Biochemist: What is the target, and where does the binder sit?

Structural biologist: It is an HMA domain-containing protein from Kriegella, possibly just one domain of it. A nanobody is modelled against a largely helical patch where aromatic side chains lie among charged ones. All structures and outcomes here are computed, not measured.

Biochemist: I number each chain sequentially, without an antibody scheme.

The target sequence: MVEVYRTNIRDERQADFLVKRLQEKYPTYKINFDLEDCDNILRVEGKELSAQTEHICGILEDFGFKAIILEDIPNEVSNGIE

The starting nanobody: EVQLVESGGGQVETGGSLRLSCQASGSTSSIYIMAWFRQRPGKEREFVATITLDNGPPTYGSSVKGRFTISRDNAKSTVYLQMNSLKPEDTAVYYCYAQLESSESWGQGTQVTVSS

What does Asp54Gln + Gln99Trp + Glu104Gln do to the nanobody?

Structural biologist: This variant is expected to be a weaker binder and cannot be placed reliably. Originally, Asp54 and Glu104 form salt bridges with the target's Arg13 and Arg21, while Gln99 lies against its Phe17 and Lys20. Lost charge pairing or added bulk could be responsible. The starting design remains our reference, the best so far.

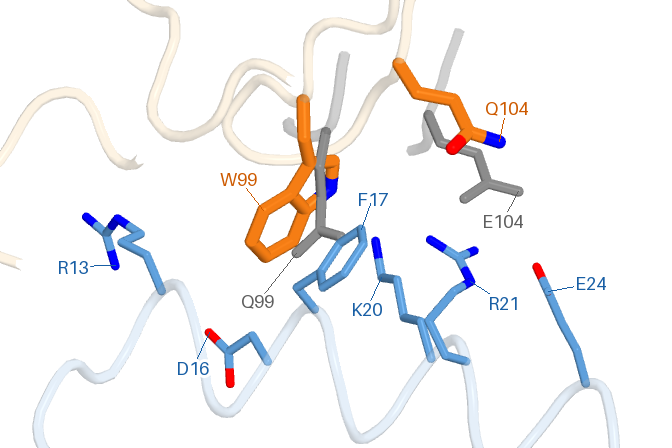
Gln99Trp and Glu104Gln near target Phe17, Lys20 and Arg21, with old side chains gray, new ones orange and target residues blue. Here and below, any dashes link polar atoms that lie close in one sampled model; the text counts only contacts that most of the models share.

Biochemist: And Thr50Pro + Asp54Arg + Tyr97Pro?

Structural biologist: It comes out behind in the prediction, with no dependable pose. In the reference, Thr50 and Tyr97 both contact target Phe17, and Tyr97 hydrogen-bonds to Arg21. Prolines may distort the binder's strands, and Arg54 could repel target Arg13, but these effects cannot be separated.

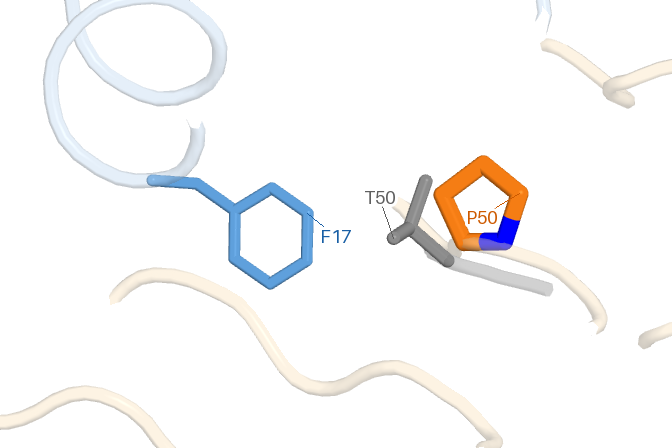
Thr50Pro beside target Phe17, with the variant laid onto the reference pose.

Biochemist: What about Tyr32Lys in CDR1?

Structural biologist: Predicted affinity increases, and this becomes the reference. Lysine rests against target Arg13 as tyrosine does, and the binder's Glu104 gains contact with target Lys20. The ring seems dispensable, though the contacts do not clearly explain the gain.

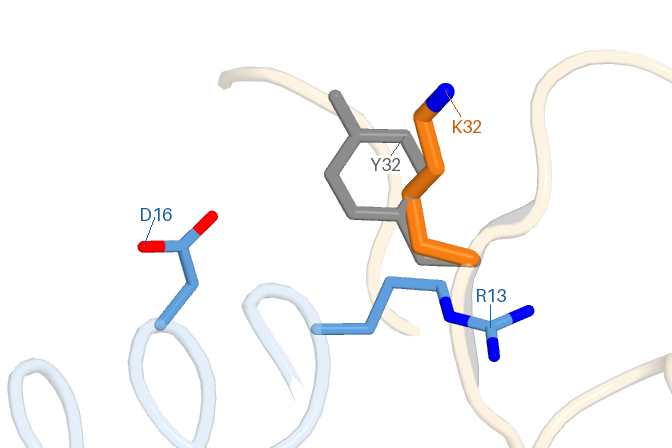
Tyr32Lys near target Arg13 and Asp16.

Biochemist: How does Lys32Gln + Ile33Leu + Thr52Val fare?

Structural biologist: It is superior by the score, so all three carry forward. Gln32 keeps the contact with target Arg13, and Leu33 those with Gln14 and Phe17. In CDR2, Val52 reaches Gln14 as well as Arg13, perhaps because a nonpolar group suits their carbon stems. The binder's Gln99 gains hydrogen bonds to the target backbone at Arg13 and Phe17, while Glu104 leaves Lys20. No substitution can take sole credit.

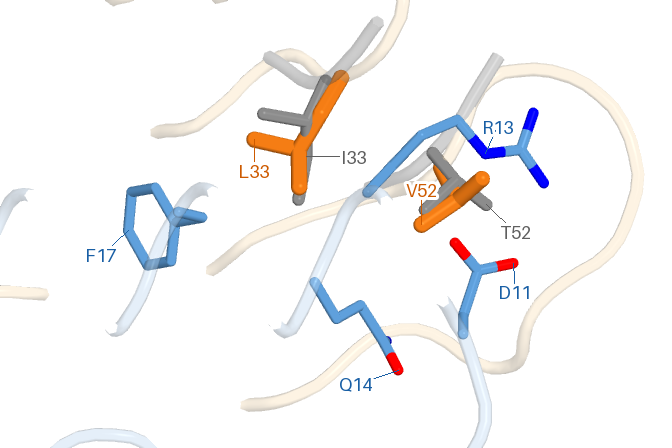
Ile33Leu and Thr52Val with target Asp11, Arg13, Gln14 and Phe17.

Biochemist: And Thr59His, also in CDR2?

Structural biologist: Computed binding is about unchanged, so threonine stays. Histidine trades a hydrogen bond to the backbone of target Phe63 for one to Gln14, and still leans on Phe65. The binder's Thr50 loses contact with target Phe17. The gains and losses may simply cancel.

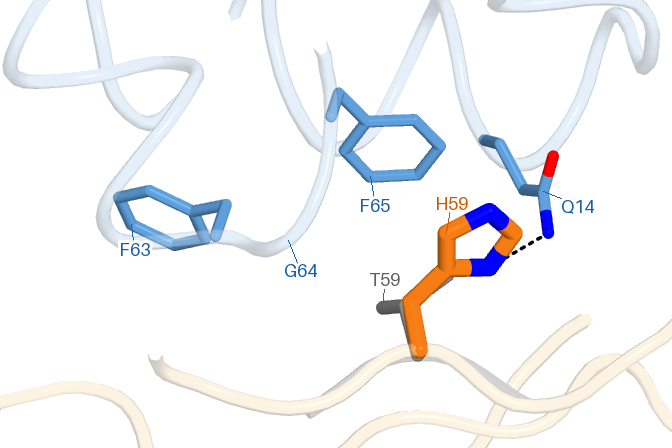
Thr59His near target Gln14, Phe63 and Phe65.

Biochemist: What does Gln99Trp do alone, in CDR3?

Structural biologist: Computed binding goes down, and Gln99 stays. Tryptophan gives up glutamine's hydrogen bonds to the target backbone and spreads across Phe17, Lys20 and Arg21. The pose shifts: the binder's Phe47 meets target Asp62, but Gln32, Leu33 and Phe37 lose their contacts with Arg13, Gln14 and Phe17, respectively. The indole is probably too bulky for the original fit.

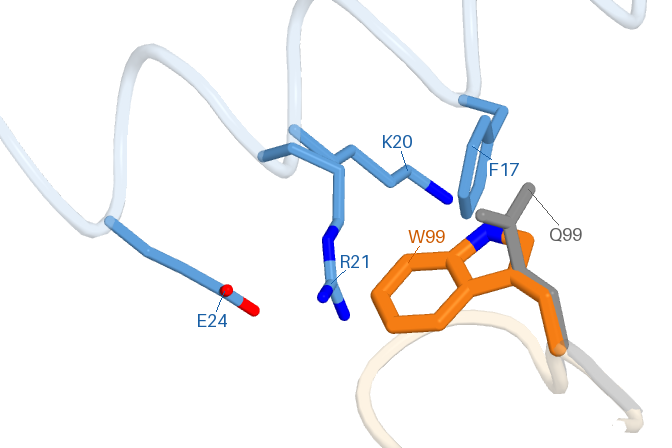
Gln99Trp near target Phe17, Lys20, Arg21 and Glu24, with the old binder laid onto the new pose.

Biochemist: What happens with Pro57Ala?

Structural biologist: It comes out ahead in the prediction and becomes the reference. Both residues only graze target Gln14, so contacts offer no explanation. Removing proline's backbone constraint might let CDR2 settle better.

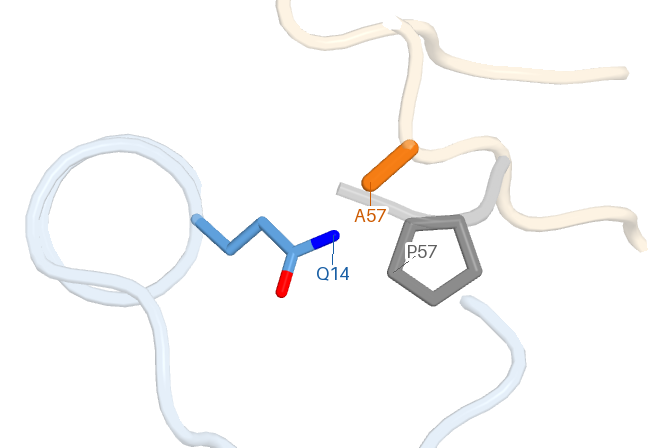
Pro57Ala beside target Gln14.

Biochemist: And Val52Ser?

Structural biologist: Predicted affinity decreases sharply, so valine stays. Serine makes a hydrogen bond to target Asp11 but gives up the packing against Arg13 and Gln14. This suggests that filling the space matters more than adding an exposed polar bond, with which water competes.

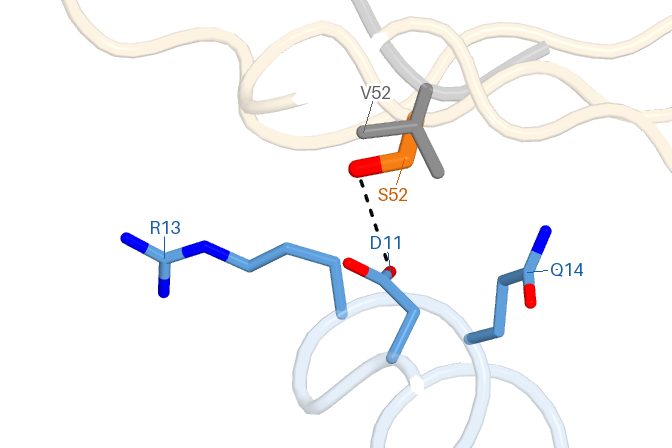
Val52Ser with target Asp11, Arg13 and Gln14.

Biochemist: How about Glu101Tyr in CDR3?

Structural biologist: It is level with the reference by the score and is not kept. Glutamate only brushes target Asp16 and Lys20, and tyrosine finds no lasting contact, so there seems little to lose or gain.

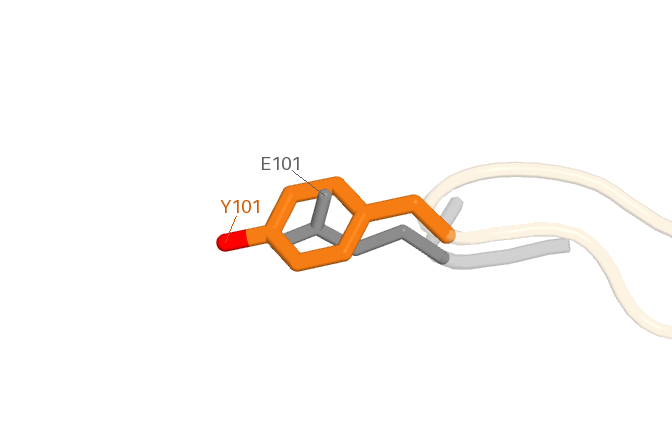
Glu101Tyr, with no target residue close enough to draw.

Biochemist: And Glu101Gln?

Structural biologist: Predicted affinity holds steady, and glutamate stays. Glutamine merely skims target Lys20. Removing the negative charge near target Asp16 apparently achieves little by itself.

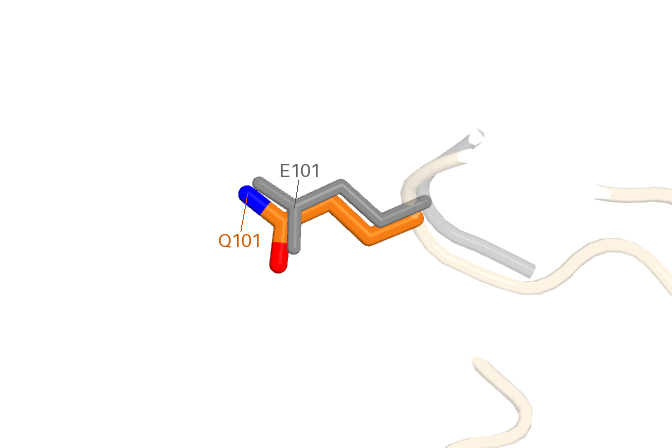
Glu101Gln, with no target residue in drawing range.

Biochemist: What does Asp54Glu + Gln99Phe + Glu101Lys give?

Structural biologist: This variant is expected to be a stronger binder and becomes the reference. Glu54 preserves the salt bridge to target Arg13. Phe99 lacks glutamine's hydrogen bonds to the backbone but covers target Asp16, Phe17 and now Lys20. Lys101 turns a marginal contact into a salt bridge with Asp16, while the binder's Phe37 loses touch with target Arg21. Nonpolar packing and charge pairing may both help, but their shares are unknown.

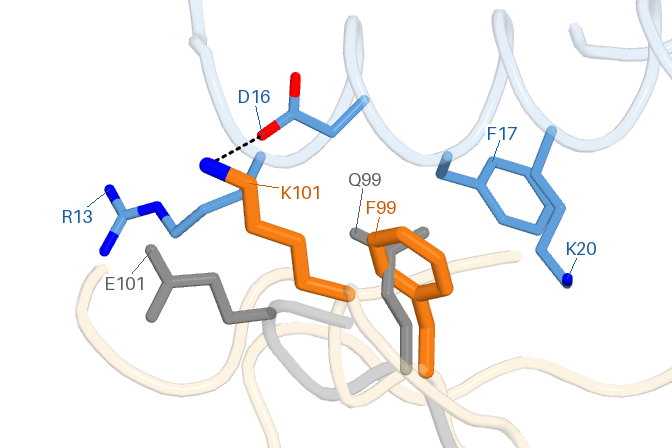
Gln99Phe and Glu101Lys with target Arg13, Asp16, Phe17 and Lys20.

Biochemist: And Gln32Glu + Ala57Leu + Ser102Gly?

Structural biologist: The prediction is essentially a tie, so none carries forward. Glu32 still lies against target Arg13 but brings a like charge close to Asp16. Leu57 makes fuller contact than alanine, meeting target Asp11 and Gln14. Neither serine nor glycine at 102 steadily touches the target. Repulsion might offset the added packing.

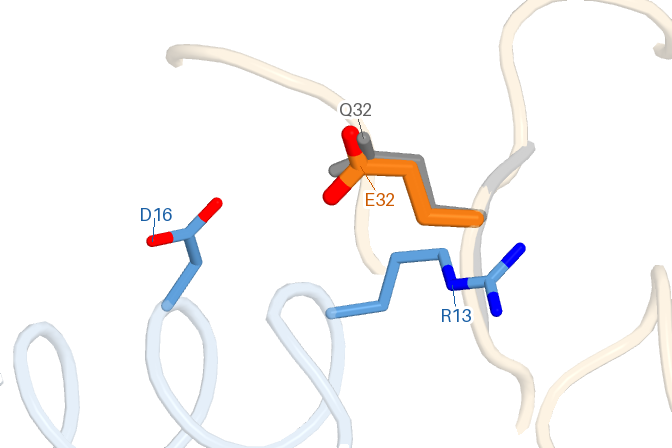
Gln32Glu near target Arg13 and Asp16.

Biochemist: What about Tyr97Val in CDR3?

Structural biologist: It is inferior by the score, and tyrosine stays. Valine seems too short, losing both the contact with target Phe17 and the hydrogen bond to Arg21. The binder's Phe99 trades target Asp16 and Lys20 for Arg21, and Glu104 also loses Lys20. New hydrogen bonds from the backbone of binder Leu100 and Lys101 to Lys20 apparently fail to compensate.

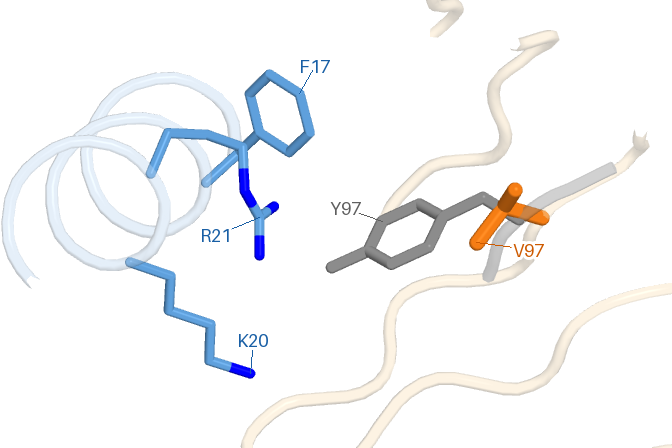
Tyr97Val with target Phe17, Lys20 and Arg21.

Biochemist: And Phe99Tyr?

Structural biologist: Predicted affinity decreases, so we keep phenylalanine. Tyrosine still meets target Asp16 and Lys20 but loses Phe17, although the binder's Tyr97 gains packing against target Arg21. The hydroxyl may be hard to accommodate, drawing the ring away from Phe17.

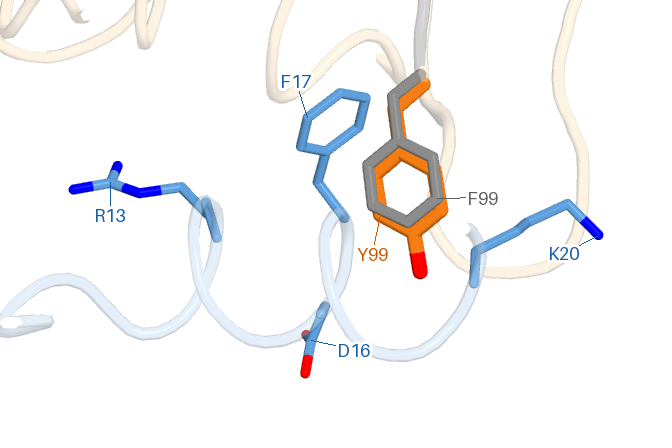
Phe99Tyr among target Arg13, Asp16, Phe17 and Lys20.

Biochemist: What does Phe99Leu do?

Structural biologist: Computed binding hardly moves, and the reference stands. Leucine contacts the same target residues: Asp16, Phe17 and Lys20. The binder's Phe37 and Tyr97 gain packing against target Arg21, Glu44 forms a salt bridge with Lys25, and Glu104 no longer sits close to Glu24, all without net benefit. A well-fitting nonpolar side chain seems sufficient at 99, aromatic or not.

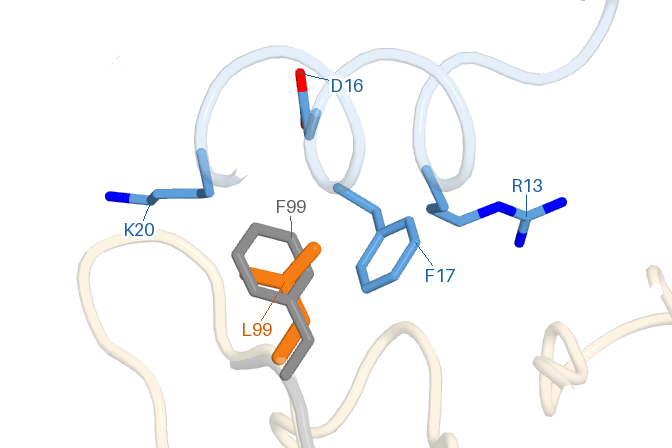
Phe99Leu among target Arg13, Asp16, Phe17 and Lys20.

Biochemist: And Thr59Glu + Tyr97Arg + Phe99Tyr?

Structural biologist: It comes out far behind in the prediction, with no trustworthy placement. The substitutions replace Thr59, which hydrogen-bonds to the backbone of target Phe63, and two rings that contact target Phe17. Arg97 might also repel target Arg21. Phe99Tyr is unfavorable alone, but the blame for this larger drop cannot be divided.

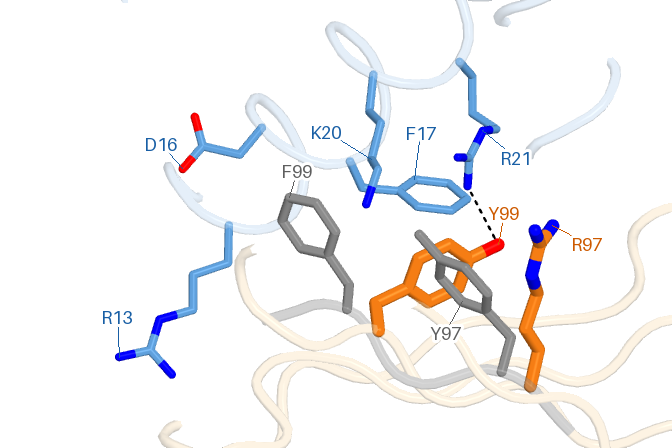
Tyr97Arg and Phe99Tyr near target Phe17, Lys20 and Arg21.

Biochemist: Which design is best overall?

Structural biologist: The one carrying Tyr32Gln + Ile33Leu + Thr52Val + Asp54Glu + Pro57Ala + Gln99Phe + Glu101Lys. It is expected to be a much stronger binder than the start, though its modelled interface is only moderately confident.

Its sequence: EVQLVESGGGQVETGGSLRLSCQASGSTSSIQLMAWFRQRPGKEREFVATIVLENGAPTYGSSVKGRFTISRDNAKSTVYLQMNSLKPEDTAVYYCYAFLKSSESWGQGTQVTVSS

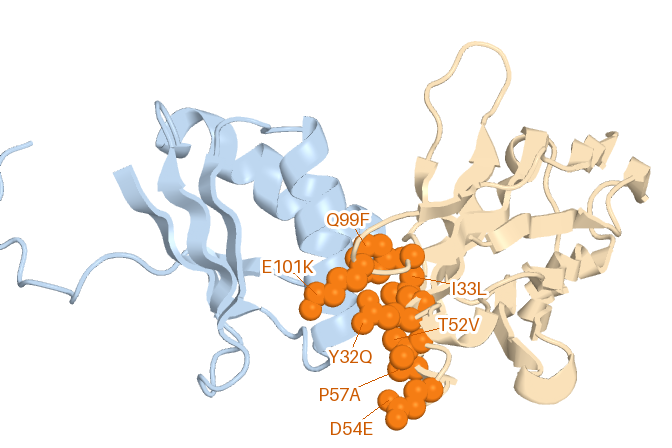
The whole final complex, with the target pale blue, the binder pale orange and side chains that differ from the start as orange spheres.

Biochemist: So what does this target want from a binder?

Structural biologist: The predictions favor enclosing target Phe17 with the binder's Leu33, Phe37, Thr50, Tyr97 and Phe99. Position 97 suits a ring that can also hydrogen-bond to target Arg21, and 99 suits phenylalanine or leucine. Framework Phe37 and Phe47 cover target Phe63, while Thr59 bonds to its backbone and rests on Phe65. At 52, the favored side chain is valine, fitted against target Arg13 and Gln14, and alanine is preferred to proline at 57.

Around that core, the best design pairs acids at 54 and 104 with target Arg13 and Arg21, and lysine at 101 with Asp16, though no variant isolates those salt bridges. The predictions argue against serine at 52, valine at 97, and tryptophan or tyrosine at 99. They also caution against combinations that introduce strand prolines or set arginine opposite the target's arginines.